User: The target is a nucleotidyltransferase domain-containing protein.

Target sequence: MLSYSAKEVAELKAYLKKKREKHEQELAKRKEAALAAAHRAAEVIHRYGLRQVWLFGSLAGEGTFSEHSDIDLAIDKLPPKIDFWRLYSDVLAAAQPFNVDSGNFGLCYA

Starting minibinder: MTRSERRELRRLLRRMARAARRRGPREVDVFTPDPDDDDPDDDGSYYVLKIRNDGGDTVELYFDEDEVSVQDVFAALMRELPDYFGIIPLPA

This is the structural model for those sequences.
């Protein structure tokens, strides 16, 4: 078993604290970028004539938006004339580099 | 609302609850109650959205089976319980 001095332990703790703080700052910047992407996606949805768009999930709540998190959007009832997969493709393009979960759009078919 | 749509709504709401963390509900369920023959007002033609918070209190919302789509339920949640689920409207 390795034995460490009090100075070595304190230095390790300081290093780990700085690493955590940097990671938290990077996640905060990613969350801000994801919010901007969500608005771009909403603009695309609105251009299709859909008036109601809601953001939910980790991006909207107090939960952690991690590097693996998707943008979760819900929309109004999709009119029959609108191709769901074309809308979804345009939404994905607008939301780059973030992903948008297609399953939530499936709940909006009528 | 179909049985499949009800399952998808329940799954969506549970995902939203997990994302809401401390402010969100602990349990979310969507079901159709059995009719109560002894209560003429309870014919079982509705969905119940049952939400339990951290304190054990239960909130129930009732939706007419014949006229409620999944999107109508979601919009009602946005209006009645926006702070429960961490929902942000994105206006045009």
């Amino acid at each position: 078993m390795l034995s460490y001095s009090a100075k070595e332990v304190a230095e390790l703790k300081a290093y780990l604290k700085k690493k955590r703080e940097k990671h938290e700052q990077e996640l905060a910047k990613r969350k801000e970028a994801a919010l901007a992407a969500a608005h771009r996606a909403a603009e695309v949805i609105h251009r299709y004539g859909l008036r109601q768009v809601w953001l939910f999930g980790s991006l909207a709540g107090e939960g952690t938006f991690s590097e693996h998190s998707d943008i979760d959007l819900a929309i109004d009832k999709l009119p029959p004339k609108i191709d769901f997969w074309r809308l979804y493709s345009d939404v994905l393009a607008a939301a780059q580099p973030f992903n948008v979960d297609s399953g939530n759009f499936g709940l909006c078919y009528a | 609302m179909t049985r499949s749509e009800r399952r998808e709504l329940r799954r969506l709401l549970r995902r939203m609850a997990r994302a809401a963390r401390r402010r969100g509900p602990r349990e979310v369920d969507v079901f159709t109650p059995d009719p109560d023959d002894d209560d003429p007002d309870d014919d079982g033609s509705y969905y119940v959205l049952k939400i339990r918070n951290d304190g054990g209190d239960t909130v129930e919302l009732y939706f007419d089976e014949d006229e409620v789509s999944v999107q109508d339920v979601f919009a009602a949640l946005m209006r009645e319980l926006p702070d429960y689920f961490g929902i942000i409207p994105l206006p045009a």

Expert: All structures and binding effects discussed here are computed predictions, not measurements.

User: Could the binder swap I88→L boost binding to the target?

Expert: No, it is predicted to reduce binding, so the starting design remains the reference. Binder I88 sits in strand 4, pairing its backbone with target L55 and resting against target A60. The leucine design has no reliable pose, which may mean that isoleucine's strand-favouring β-branch matters.

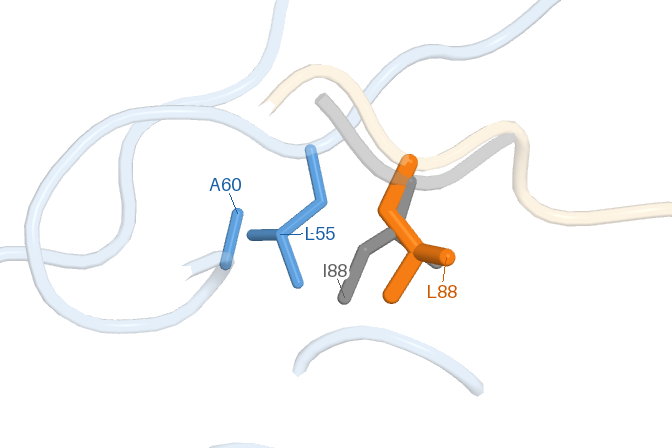
I88→L beside target L55 and A60, with the old side chain gray, the new one orange and target residues blue. Throughout, dashed lines are the polar contacts of just the one model drawn; the discussion ignores those that don't recur across predictions.

User: Is it true that L9→F would leave binding unaffected?

Expert: No, predicted binding drops. Binder L9, in helix 1, only grazes target L107. A bulky ring may not fit there, but the new complex is too uncertain to show why.

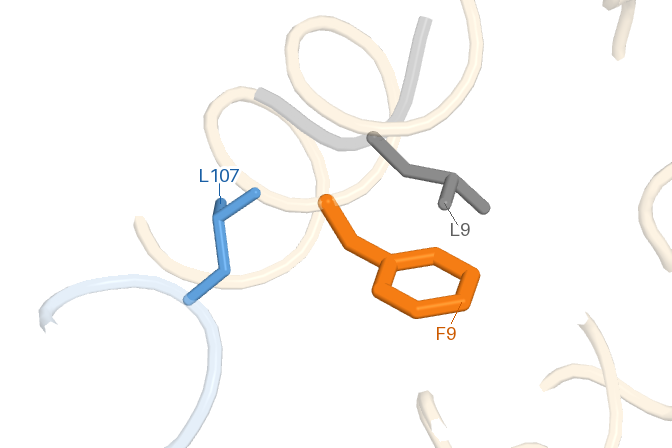
L9→F near target L107, overlaid on the reference pose.

User: Is the L90→Y design a poorer binder than the reference?

Expert: Yes, it is modelled as poorer. Binder L90, in strand 4, nestles among target A38, A42, V53 and L55. Tyrosine is probably too large for this nonpolar pocket, and the design finds no convincing placement.

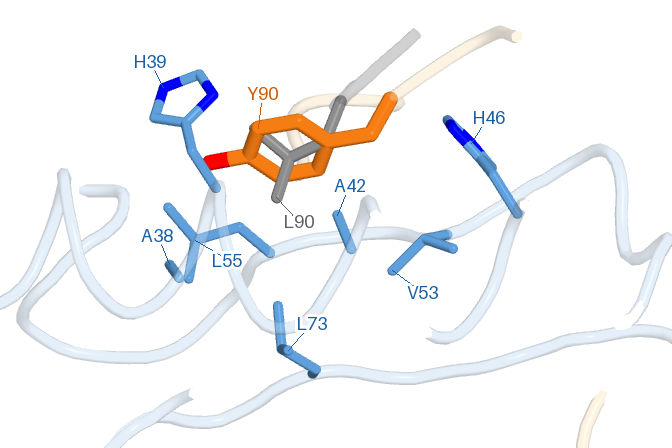
L90→Y among target A38, A42, V53 and L55.

User: Evaluate R23→H + Q71→M + I88→M: better, worse or equivalent?

Expert: A worse binder, by prediction. In the reference, binder R23 forms a salt bridge with target E62, Q71 hydrogen-bonds to target D76 and K77, and I88 pairs with target L55. The swaps give up charge, polarity and β-branching together, and no dependable pose singles out a cause.

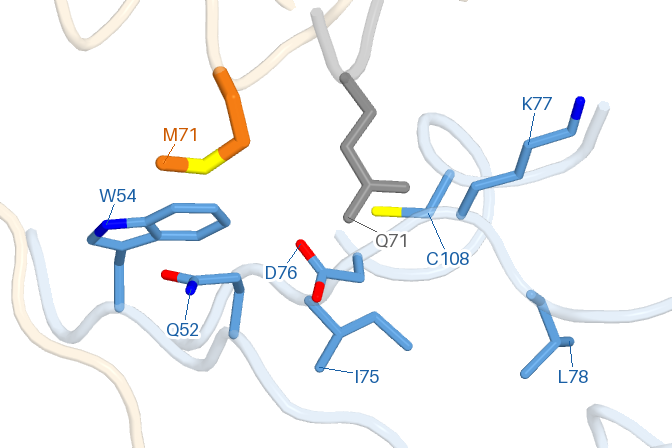
Q71→M near target W54, D76 and K77, overlaid on the reference pose.

User: Does R15→E favour binding or disfavour it?

Expert: It is predicted to disfavour it. From helix 1, binder R15 forms salt bridges with target D72 and D101 and hydrogen-bonds to target N104. The new arrangement is unresolved, but both aspartates would presumably repel glutamate.

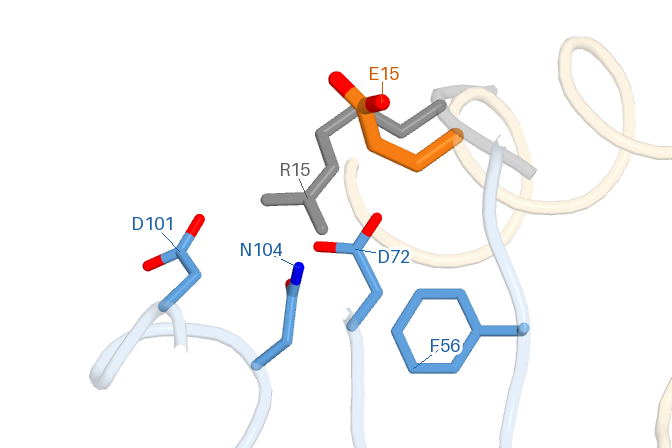
R15→E with target F56, D72, D101 and N104.

User: Could R15→Y + F74→Y + L90→I boost binding?

Expert: No, computed binding weakens, with no trustworthy pose. Binder position 15 loses its charge, F74 in helix 2 gains a hydroxyl where it meets target W54 and A74, and the pocket-filling L90 changes shape. Any of these could contribute.

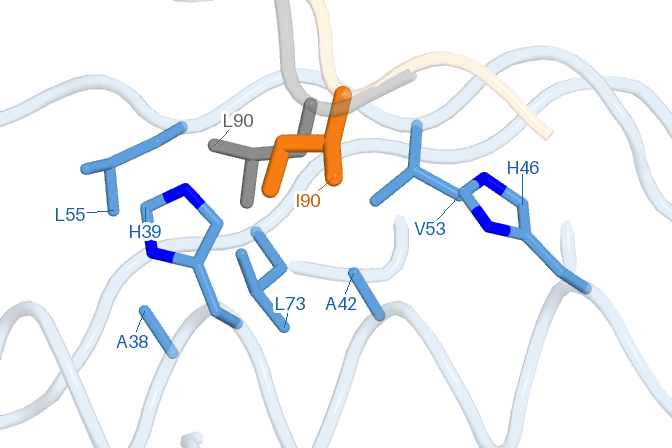
L90→I among target A38, A42, V53 and L55.

User: Is it true that R15→P + F74→M + L90→E would leave binding unaffected?

Expert: No, binding is expected to drop. On the binder, proline removes R15's salt bridges and may kink helix 1, methionine replaces the ring against target W54, and glutamate brings charge to a nonpolar site. Without a settled pose, these explanations remain inferences.

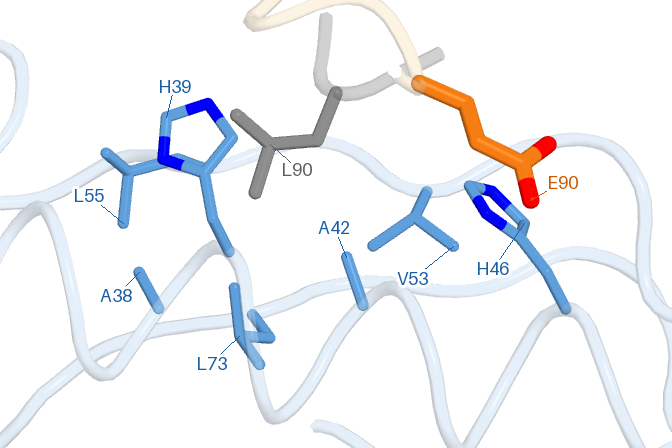
L90→E near target A42, V53 and L55, overlaid on the reference pose.

User: Is Q71→Y + M78→Q + L90→E a poorer binder than the reference?

Expert: Yes, predicted binding is poorer, and the placement is unclear. The binder loses the Q71 amide that bonds to target D76, while M78, which lies against target W54, turns polar. Burying glutamate in place of binder L90 may again be costly.

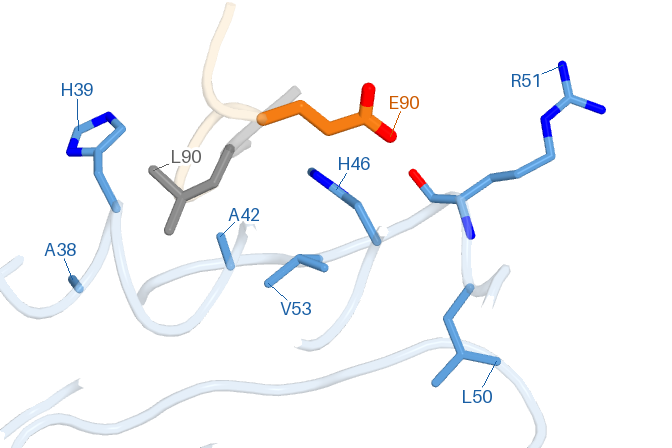
L90→E near target H46, R51 and V53, overlaid on the reference pose.

User: Evaluate R21→V + F74→W + G86→A: better, worse or equivalent?

Expert: Worse, as modelled. Binder R21 touches target G63, F74 meets target W54 and A74, and loop residue G86 skims target A60 and G61. Valine may not reach and tryptophan may crowd its neighbours, but no reliable structure confirms either.

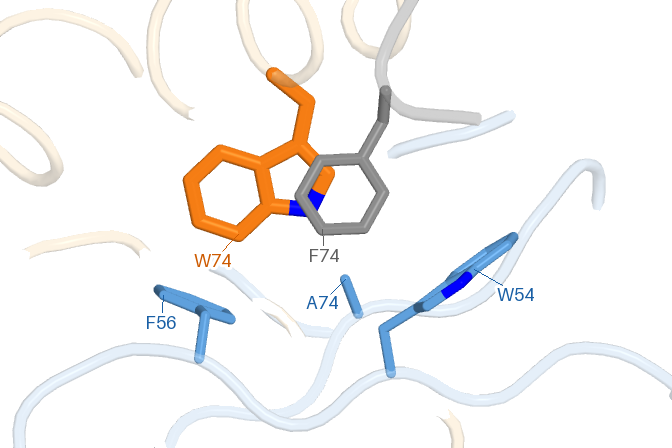
F74→W with target W54, F56 and A74.

User: Does L12→Y + V70→P + Q71→V favour binding or disfavour it?

Expert: It disfavours predicted binding. Binder L12 and V70 both lean on target L107, and binder Q71 bonds to target D76. The new geometry is uncertain, but tyrosine adds bulk, proline lacks a backbone NH, and valine's side chain cannot hydrogen-bond.

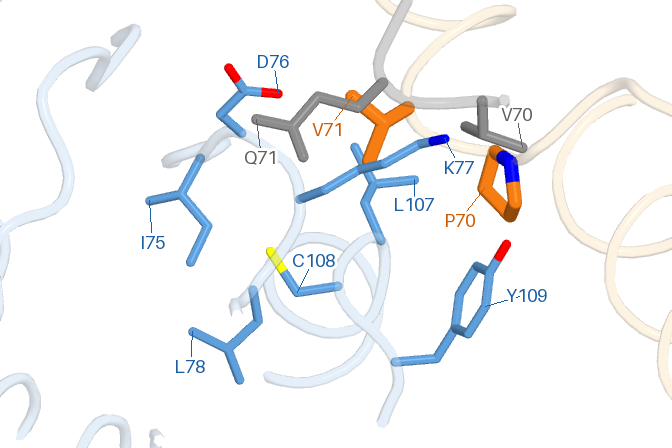
Q71→V + V70→P near target I75, D76, K77 and L107.

User: Could A75→R + I88→F + A92→T boost binding?

Expert: No, modelled binding falls, and the reference is still the starting design. There, binder A75 has no steady contact, I88 meets target L55 and A60, and A92 touches target H46. A ring at 88 may fit poorly, though no firm pose separates the effects.

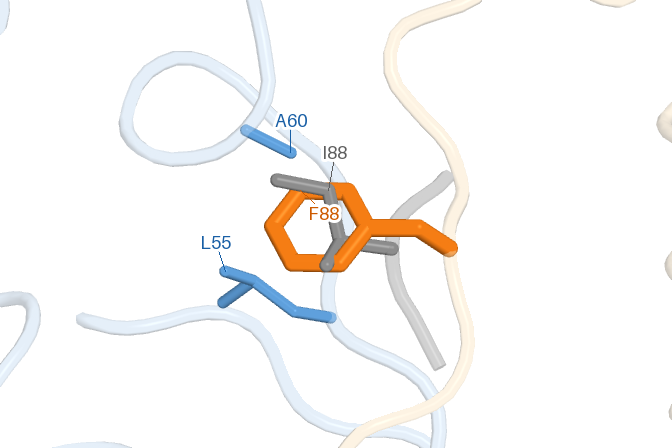
I88→F beside target L55 and A60.

User: Is it true that Q71→T would leave binding unaffected?

Expert: No, predicted binding rises sharply, and this design becomes the reference. Binder Q71 reaches from helix 2 to target D76 and K77. The shorter threonine lies against target Q52 and W54 and hydrogen-bonds to D76 through both side chain and backbone.

The pose shifts: binder V70 adds a backbone hydrogen bond to target D76 and touches target I75, while binder P89 meets target W54. This seemingly snugger seating may outweigh the lost salt bridge between binder R15 and target D72.

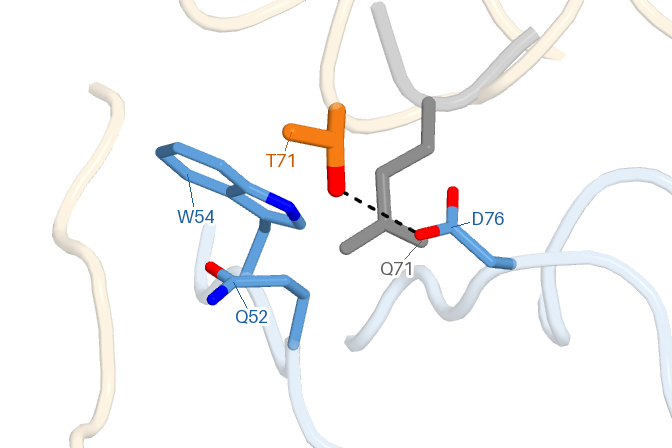
Q71→T with target Q52, W54 and D76, the old binder overlaid on the new pose.

User: Is R23→Y + I88→R + P89→Q a poorer binder than this reference?

Expert: Yes, it is predicted to be far poorer. Binder Y23 trades the salt bridge to target E62 for contact with target G57, S58 and G63. Binder R88 keeps its backbone pairing but leaves target A60, and Q89 gains a hydrogen bond to target Q52. Binder L90 loses its bond to target H46, and helix 2 loses some packing, suggesting that the altered strand seats less well.

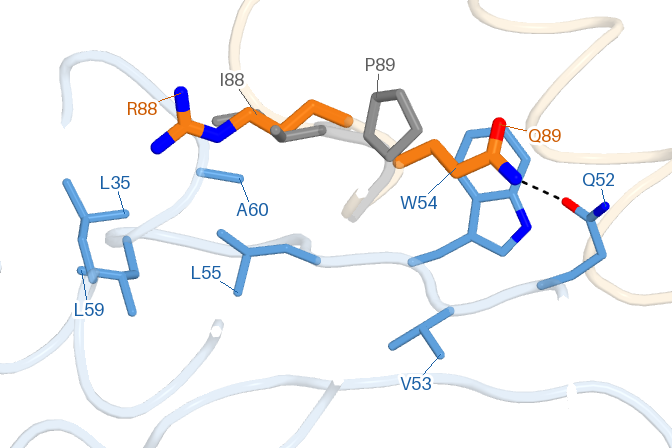
I88→R + P89→Q with target Q52, W54, L55 and A60.

User: Evaluate R15→K + R23→Y + G86→P: better, worse or equivalent?

Expert: A better binder in the prediction, so all three swaps join the reference. Binder K15 keeps arginine's links to target D101 and N104. Binder Y23 exchanges the salt bridge for packing against target G57 and S58, and P86 rests on target A60 and G61, which glycine only brushes.

Binder A92 also gains backbone hydrogen bonds to target H46 and R51, though L90 loses touch with target A38. Proline may stiffen the loop before strand 4, but no swap can be credited alone.

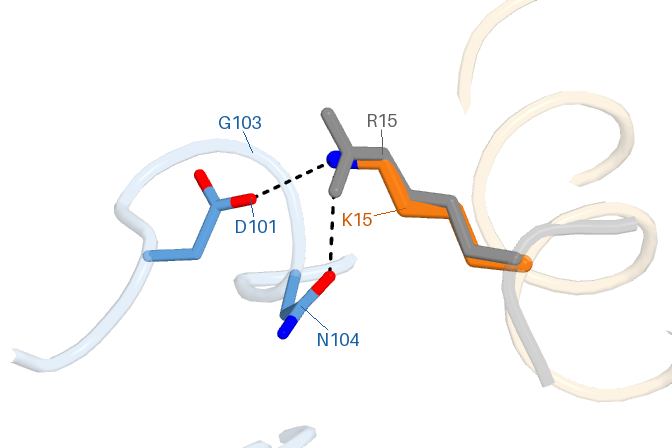
R15→K with target D101, G103 and N104.

User: Does S69→T + I88→R + P89→Q favour binding or disfavour it?

Expert: It strongly disfavours computed binding. Binder loop position 69 hardly reaches target D76 either way. Binder R88 retains its contacts with target L55 and A60, and Q89 bonds to target Q52, yet binder L90 and A92 lose backbone bonds to target H46 and R51, respectively. Both designs with I88→R + P89→Q fare much worse, which implicates the pair without separating its members.

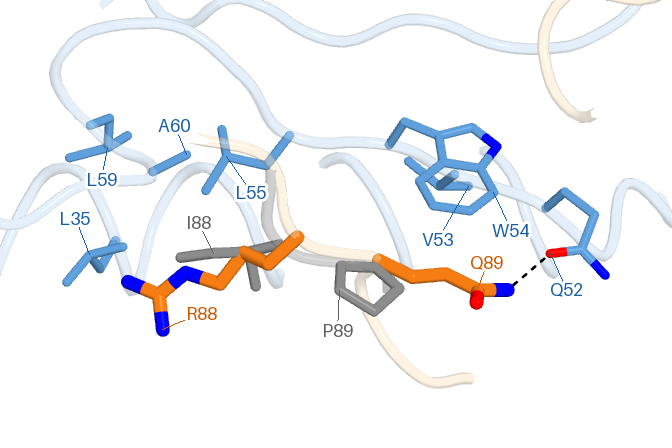
I88→R + P89→Q beside target Q52, W54, L55 and A60.

User: Could E8→N + P40→D + A75→R boost binding?

Expert: Yes, it is predicted to boost binding, and all three swaps are kept. Before and after, binder position 8 touches target L107, position 75 touches target W54, and position 40 has no steady target contact. Binder V70 even loses contact with target A74, so the contacts do not explain the gain.

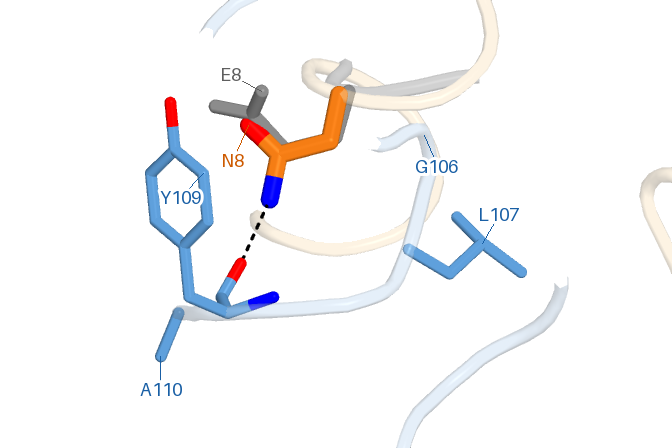
E8→N near target G106, L107, Y109 and A110.

User: Which design is best overall?

Expert: The one carrying E8→N + R15→K + R23→Y + P40→D + Q71→T + A75→R + G86→P. It is predicted to bind far better than the start, with a confidently modelled interface.

Final sequence: MTRSERRNLRRLLRKMARAARRYGPREVDVFTPDPDDDDDDDDGSYYVLKIRNDGGDTVELYFDEDEVSVTDVFRALMRELPDYFPIIPLPA

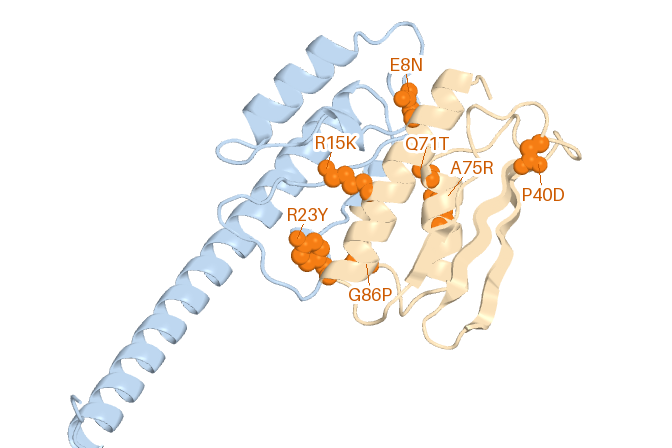
The final complex, with the target pale blue, the binder pale orange and the changed side chains as orange spheres.

User: What does this target want from a binder?

Expert: The predictions favour threonine at binder position 71, the only swap shown to help alone, with target D76 accepting hydrogen bonds from it and from the backbone of binder V70. Binder T71, F74, R75, M78, I87 and P89 surround target W54, while binder L12 and M16 cover target F56.

They also favour a nonpolar binder strand, I88, P89 and L90, paired with target V53 and L55, with leucine filling the adjacent pocket. Binder position 15 suits a positive charge facing target D72 and D101. Binder Y23 and P86 add packing around target G57 to G61, though their support comes only from a combined design.

On the binder, the predictions argue against an acid at 15, phenylalanine at 9, tyrosine at 90, even the modest I88→L, and especially I88→R + P89→Q.